Designing a minibinder against a bacterial DUF3135 domain-containing protein

The starting design is a 68-residue helical minibinder that lays its first two helices against a mostly helical surface of its target, a bacterial DUF3135 domain-containing protein. All structures and binding effects here are computed predictions, and experiments could show something different.

Starting design: SLKERELRALLAESREVAQEFINIIKKEKNPKLKQQLIDIVKMFIGMMKGLNPLVAEIQKERLKQVEN

Target, possibly one domain of the full protein: MTRELNSLLARLDDVVERMPDCFNTYEFAQKLALQHQREFFAAGHSLAEQEGRLLRVLHQKIAEALASSDAVIEGALLPCVTPWGEKATSPRWHRKH

Modelled complex:
């Protein structure tokens, strides 16, 4: 885990508070990137040096952080469409109240 | 309003950050790493379309200038 990725994921619970009641991993990644743009690009740059799986690894690490967060509940794995129009699969995350 | 001010700040930041990263891509010599950095910017531009389609189109045009 790079230092830059750790710095980005330290923002996770702050971003959860700004999410709607339900969201998928890709909607969360969008909000995280928009709210913490410099940290997002720094994390992506650091991961790009590791080899050949950058966006998949980034989204996987975000999902792992969500699964470990006390701020959300992991729901069923469901098909979805990413904010950039691709078909994908993601847990349905529920924000705790 | 405070939400309008926050959105303007995010959009202004996005122009600066995207340009800085595109400049890094322009200098990158490793074609595999360069393509991965391009993919990050493409994803970010896609995310911006919902907030400001005009900014997203400007950044997309800048990105094309560094693609082979």
């Amino acid at each position: 885990m790079t230092r830059e990725l750790n710095s980005l994921l330290a923002r996770l619970d702050d971003v959860v508070e700004r999410m709607p009641d339900c969201f998928n991993t890709y909607e969360f990644a969008q909000k995280l990137a928009l709210q913490h743009q410099r940290e997002f690009f720094a994390a992506g740059h650091s991961l790009a040096e590791q080899e050949g799986r950058l966006l998949r690894v980034l989204h996987q690490k975000i999902a792992e952080a969500l699964a470990s967060s006390d701020a959300v509940i992991e729901g069923a794995l469901l098909p979805c469409v990413t904010p950039w129009g691709e078909k994908a699969t993601s847990p349905r995350w529920h924000r705790k109240h | 309003s405070l939400k309008e001010r926050e959105l303007r700040a995010l959009l202004a930041e996005s122009r600066e950050v995207a340009q800085e990263f595109i400049n890094i891509i322009k200098k990158e010599k490793n074609p595999k790493l360069k393509q991965q950095l391009i993919d990050i910017v493409k994803m970010f531009i896609g995310m911006m379309k919902g907030l400001n389609p005009l900014v997203a189109e400007i950044q997309k045009e800048r990105l094309k200038q560094v693609e082979n």

On binder helix 1, Leu10, Glu13, Ser14 and Val17 gather around target Gln37, Glu16 and Glu20 form salt bridges with target Arg38, and Phe21 rests on target Phe41 and His45. Helix 2 presents a largely nonpolar stripe. Its Leu37, Ile40 and Phe44 follow the target helix from His45 to Gln37, Met43 and Met47 reach target Trp84, and Leu51 meets target Leu34. Each round makes substitutions in the current lead, the best binder so far.

Round 1. Ser14Leu, Ile24Thr and Leu37Gln together rank far worse than the starting design. Originally, Ser14 has a backbone hydrogen bond with target Gln37, Leu37 lies against target His45, and Ile24 grazes the same histidine. The variant cannot be placed reliably on the target, so its contacts are unknown. Crowding at position 14 and lost nonpolar cover for the histidine are both possible causes.

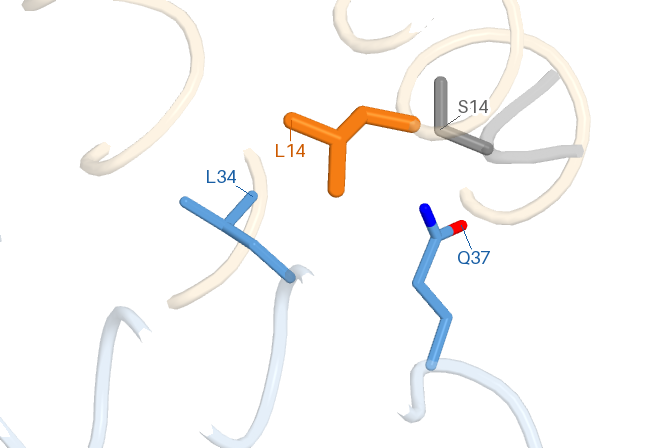
Ser14Leu beside target Leu34 and Gln37, with the old side chain gray, the new one orange and target residues blue. Here and below, any dashes link polar atoms that lie close in one sampled model; some don't hold up in repeat predictions, and the text doesn't count them.

Round 2. With Gln36Ala and Phe44Tyr, the design comes out behind in the prediction. Gln36 leans on target Leu54, which alanine hardly reaches. Tyr44 keeps the ring's contacts with target Gln37 and Phe41 and adds a hydrogen bond to that glutamine. The cost may lie in shortening residue 36 or in burying a hydroxyl.

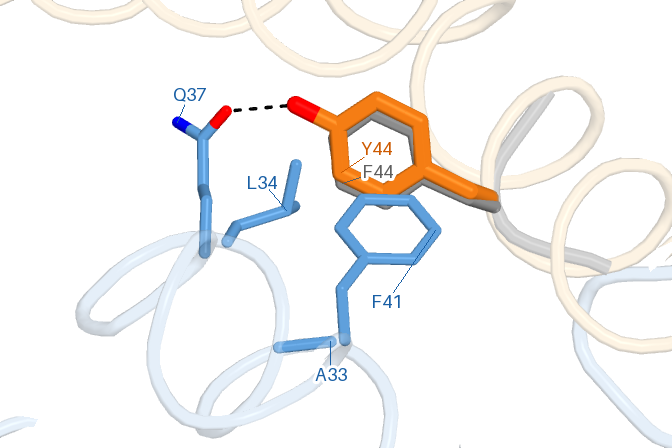
Phe44Tyr among target Ala33, Leu34, Gln37 and Phe41.

Round 3. Gly50Asp leaves the ranking about the same. Neither residue makes a lasting target contact from this spot on helix 2, which probably explains why the charge is tolerated. The starting design remains the current lead.

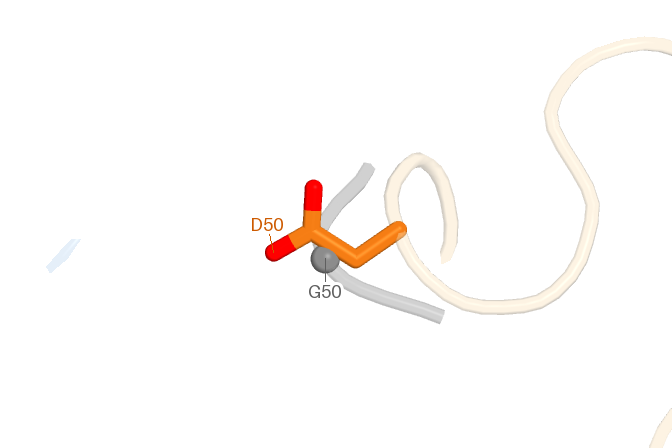
Gly50Asp, with no target residue near enough to draw.

Round 4. Val17Leu is predicted to bind worse. Both side chains touch target Gln37, Arg38 and Phe41 from helix 1, and binder Phe44 even gains a contact with target Leu34. The contacts do not explain the decline, though the longer leucine may fit less comfortably.

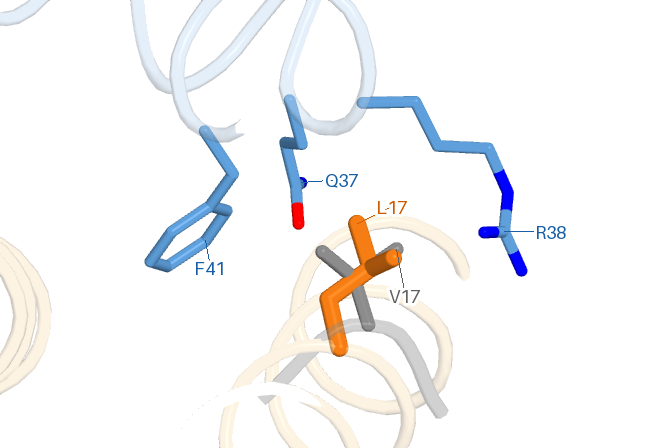
Val17Leu next to target Gln37, Arg38 and Phe41.

Round 5. Glu6Phe, Phe21Val and Phe44Val go in together, and predicted affinity falls steeply. They remove the acid that pairs with target Arg18 and two rings that lie against target Phe41. No dependable bound arrangement emerges. Lost aromatic packing is a plausible cause, but the three effects cannot be separated.

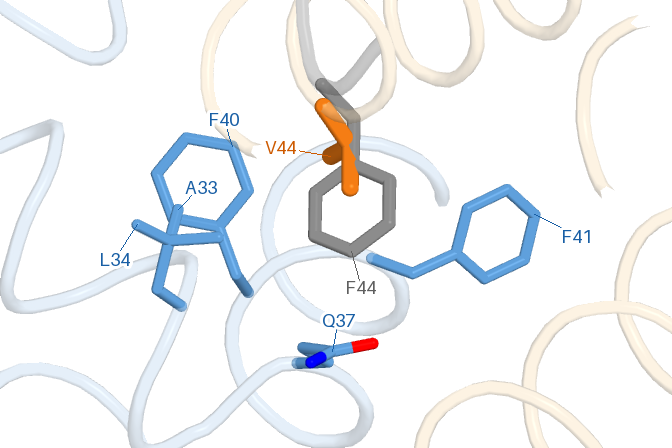
Phe44Val with target Ala33, Leu34, Gln37, Phe40 and Phe41.

Round 6. Met43Phe, on helix 2, ranks far better and gives the new current lead. The ring touches the same target residues as methionine: Phe40, Leu55 and Trp84. Nearby, binder Phe44 gains target Phe40 and binder Met47 gains target Ala29. On helix 1, a Ser14 side-chain hydrogen bond to target Gln37 replaces two backbone bonds. Since residue 43 keeps its partners, the benefit may come from how the surrounding interface settles once the flexible methionine is gone.

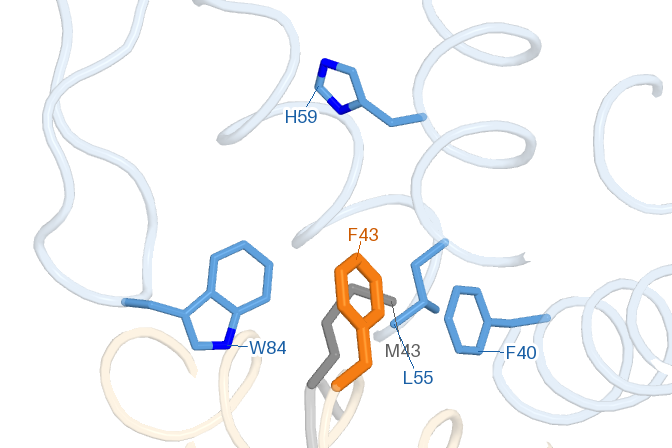
Met43Phe amid target Phe40, Leu55, His59 and Trp84.

Round 7. Ser14Met ranks far lower than the current lead. Methionine reaches target Leu34 and Gln37, but the serine's hydrogen bond to that glutamine gives way to a backbone one. Binder Phe44 and Met47 also lose their new contacts with target Phe40 and Ala29. This suggests that bulk at position 14 shifts the binder's seating.

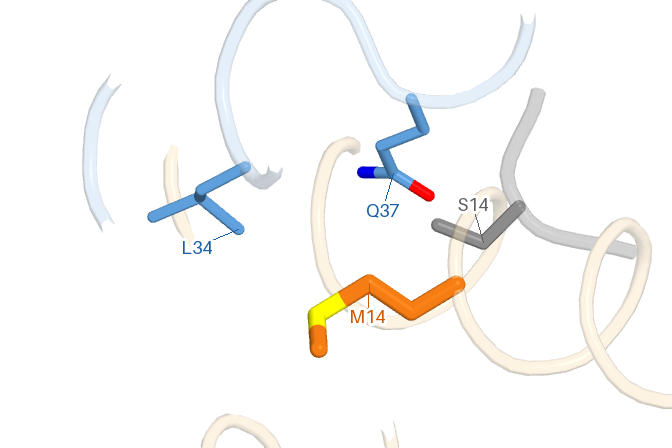
Ser14Met near target Leu34 and Gln37.

Round 8. Pairing Leu33Ile with Gln59Trp makes no clear difference to predicted affinity, and neither is kept. Ile33 only brushes target Ala48 and Glu49, where leucine sits firmly. On helix 3, Trp59 retains the glutamine's contact with target Phe41 and adds a hydrogen bond to target Gln37. A loss and a gain may cancel, or both may matter little.

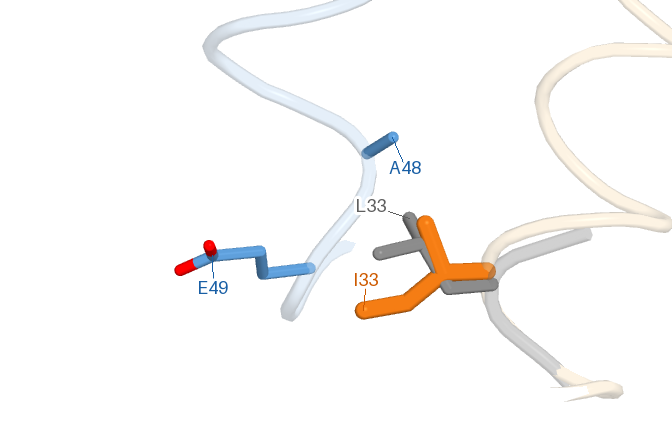
Leu33Ile facing target Ala48 and Glu49.

Round 9. Met47Leu is predicted to bind far worse. From helix 2, methionine spans target Ala29, Gln30, Phe40 and Trp84 and has a backbone hydrogen bond with that glutamine. Leucine touches only target Gln30 and Leu34, and the bond disappears. Both residues are hydrophobic, so the site seems to depend on the reach of a long, unbranched chain.

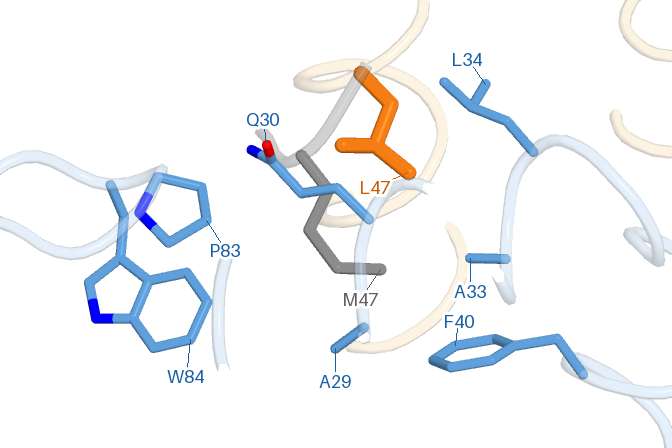
Met47Leu with target residues including Ala29, Gln30, Leu34, Phe40 and Trp84.

Round 10. The combination of Leu10Lys and Gln59Leu ranks lower. Lys10 keeps the contact with target Leu34 and adds hydrogen bonds involving target Gln35 and Gln37. However, Leu59 leaves target Phe41, and binder Ser14 again trades its side-chain bond for a backbone one. Either substitution could be responsible, and the extra hydrogen bonds evidently do not compensate.

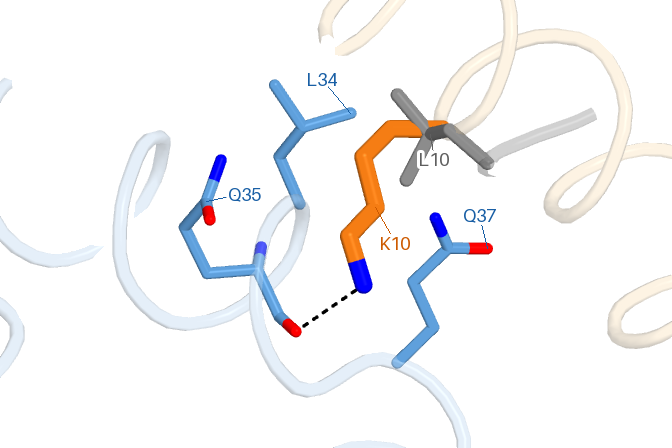
Leu10Lys alongside target Leu34, Gln35 and Gln37.

Round 11. Ser14Tyr, Phe21Val and Asn52Ile come out far behind in the prediction. Tyr14 has only a backbone bond to target Gln37, Val21 holds target Phe41 but loses His45, and loop residue 52 parts from target Leu34. Binder Met47 loses contacts too. The result fits a preference for a small residue at 14 and a large one at 21, without isolating either.

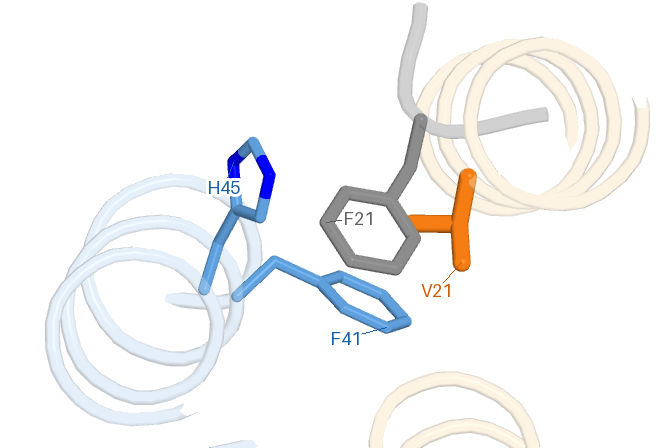
Phe21Val opposite target Phe41 and His45.

Round 12. Glu20Asp with Phe43Glu ranks about level with the current lead and is not carried forward. Asp20 preserves the salt bridge to target Arg38, although binder Glu16 loses its own. Glu43 gives up target Phe40 but still lies against target Leu55 and Trp84, gaining a backbone hydrogen bond with the latter. An aromatic ring therefore appears dispensable at position 43.

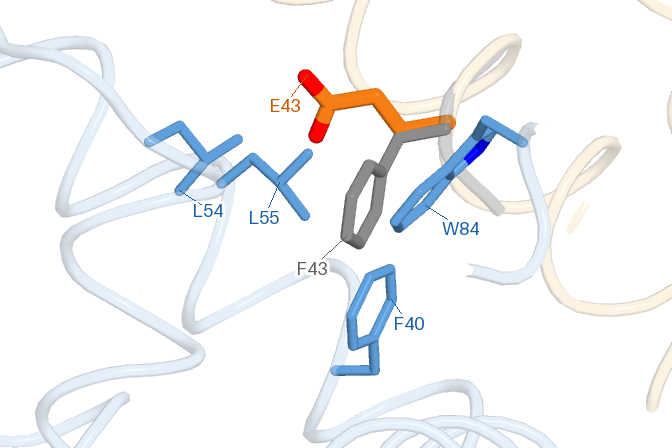
Phe43Glu among target Phe40, Leu54, Leu55 and Trp84.

Round 13. Under Phe43Asp, Asn52Gln and Gln59Tyr, predicted affinity holds roughly steady, so the current lead stays. Asp43 keeps only target Leu55 of the ring's packing partners and forms a backbone hydrogen bond with target Trp84. Gln52 still touches target Leu34, while Tyr59 stays on target Phe41 and adds a hydrogen bond to target Gln37. Again an acid seems acceptable at 43, though its companions could mask a cost.

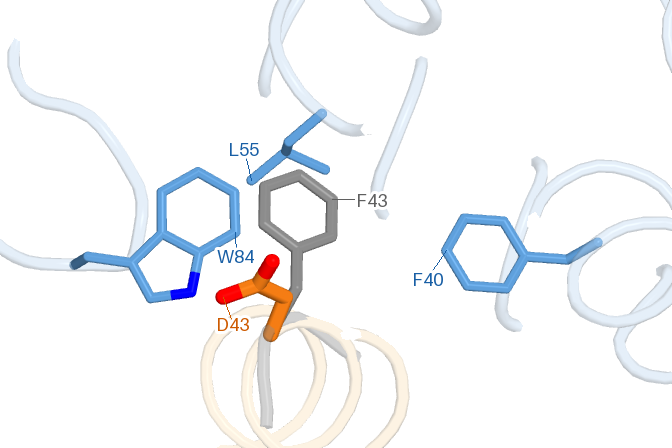
Phe43Asp beside target Phe40, Leu55 and Trp84.

Round 14. Gln36Lys and Phe43Asp together rank higher, and both enter the current lead. Gln36 hydrogen-bonds to the backbone of target Glu51, whereas Lys36 bonds to the backbone of target Ala48 and Gln50 and rests against that alanine. Asp43 trades packing with target Phe40 and Trp84 for a salt bridge to target Arg53, keeping target Leu55. Lysine's positive charge may suit the free carbonyls at the end of the target helix, but the gain belongs to the pair.

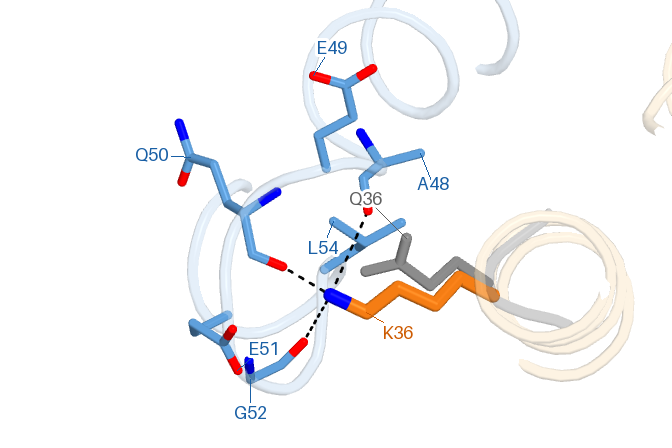
Gln36Lys near target Ala48, Glu49, Gln50, Glu51, Gly52 and Leu54.

Round 15. Ile40Phe, Phe44Lys and Gly46Met, all on helix 2, leave the ranking essentially unchanged and are not adopted. The ring at 40 keeps isoleucine's contacts with target Phe41, Gly44 and Leu54 and adds target Phe40, Leu55 and Leu58. Lys44 retains target Phe40 and Phe41 but loses Ala33 and Gln37, and Met46 merely skims target Pro83. Better filling at 40 may be offset by a charge in nonpolar surroundings at 44.

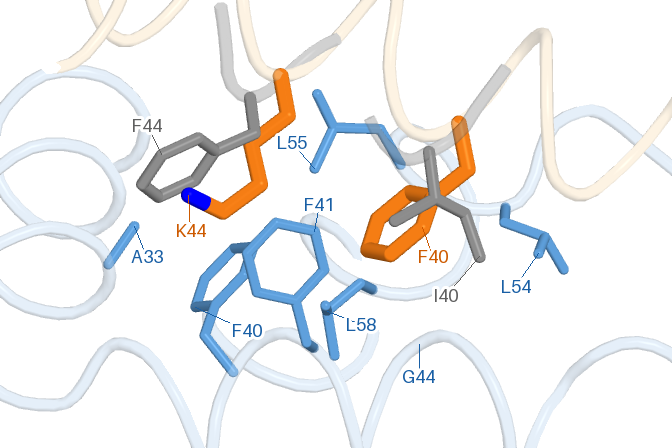
Ile40Phe and Phe44Lys with target residues including Phe40, Phe41, Leu54, Leu55 and Leu58.

Round 16. With Glu20Tyr, Asp43Trp and Leu51Glu, predicted affinity falls. Tyr20 loses the salt bridge to target Arg38. Trp43 exchanges the one to target Arg53 for wider contact with target Phe40, Leu55, Leu58 and Trp84. Glu51 stays on target Gln30 and Leu34 and pairs with target Lys31. The lost charge pairs, or an acid beside the target leucine, may outweigh the added packing.

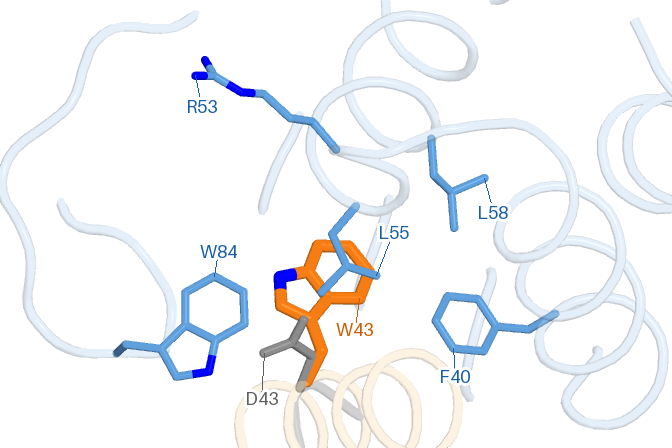
Asp43Trp amid target Phe40, Arg53, Leu55, Leu58 and Trp84.

Round 17. Ile40Phe, Leu51Phe and Gln59Tyr come out ahead in the prediction, and all three join the current lead. Binder Phe40 again extends to target Phe40, Leu55 and Leu58, perhaps finding room because target Gly44 has no side chain. Phe51 adds target Lys31 to leucine's contacts, and Tyr59 hydrogen-bonds to target Gln37 while staying on target Phe41. The rings plausibly cover the surface more fully, though none is tested alone.

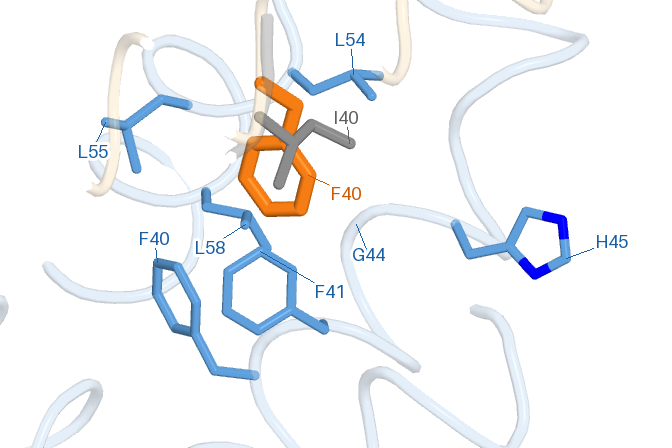
Ile40Phe facing target Phe40, Phe41, Gly44, His45, Leu54, Leu55 and Leu58.

Round 18. A variant carrying Asn30Asp, Phe40Ile and Asp43Phe ranks worse. Binder loop residue 30 has no stable target contact in either form. Ile40 lets go of target Phe40, Leu55 and Leu58, while Phe43 lies against target Phe40, Leu55 and Trp84 but lacks the aspartate's backbone hydrogen bond. A ring seems more useful at 40 than at 43, although the substitutions are not separated.

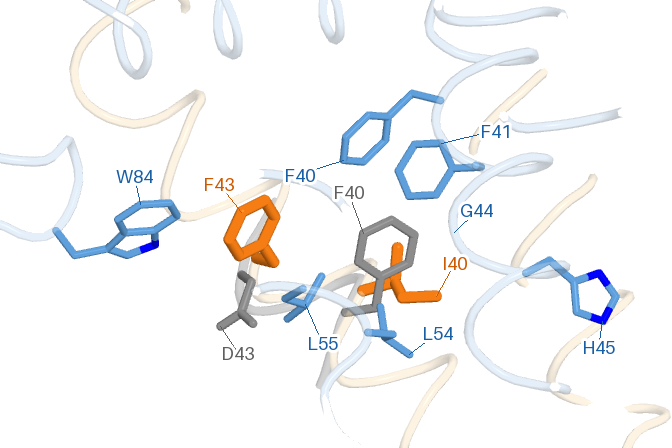
Phe40Ile and Asp43Phe with target residues including Phe40, Phe41, Leu54, Leu55 and Trp84.

Round 19. Val17Glu plus Lys36Asn is predicted to bind about as well as the current lead, which is retained. Glu17 touches target Gln37 and Arg38 as valine does, though binder Glu16 loses its salt bridge. Asn36 packs less widely than lysine but keeps the hydrogen bonds to the backbone of target Ala48 and Glu51. Donating those bonds may matter more than carrying a charge.

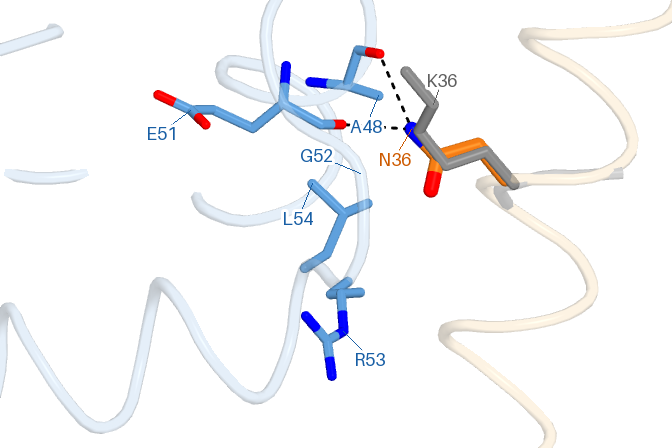
Lys36Asn beside target Ala48, Glu51, Gly52, Arg53 and Leu54.

The best design overall comes from round 17. It carries Gln36Lys, Ile40Phe, Met43Asp, Leu51Phe and Gln59Tyr, ranks far better than the starting design, and has a confidently predicted interface.

Final design: SLKERELRALLAESREVAQEFINIIKKEKNPKLKQKLIDFVKDFIGMMKGFNPLVAEIYKERLKQVEN

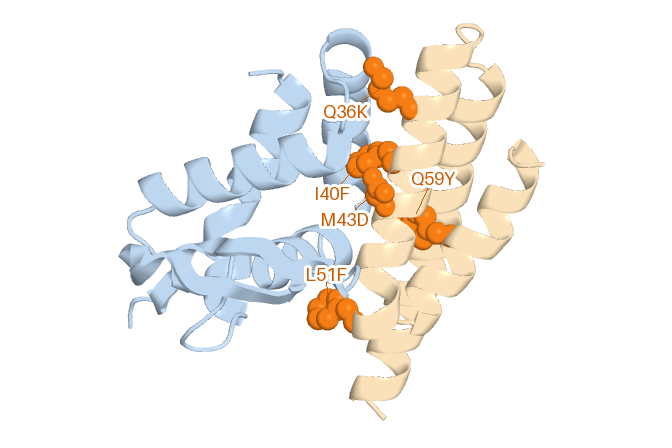
The final complex, with the target pale blue, the binder pale orange and side chains that differ from the start as orange spheres.

Against this target, the predictions favor a hydrophobic stripe on binder helix 2. Phenylalanines at 40 and 44 cover the patch around target Phe40 and Phe41, another at 51 covers target Leu34, and an unbranched methionine at 47 stretches from target Gln30 to Trp84. Support for the methionine comes from a single substitution, while the rings are judged only in combinations. Beside this stripe, position 36 appears to suit a hydrogen-bond donor that reaches the target backbone. Position 43 does far better with phenylalanine than methionine, yet also accepts an acid in the combinations tried.

On the other helices, the favored designs hold target Gln37 with a small, polar Ser14 and with Tyr59, offer acids to target Arg38, and keep Phe21 against target Phe41 and His45. The predictions argue most directly against bulk at 14 and leucine at 17 or 47, and less directly against shrinking the rings at 21, 40 and 44. An added contact is no guarantee of higher predicted affinity, particularly when existing contacts elsewhere are disturbed.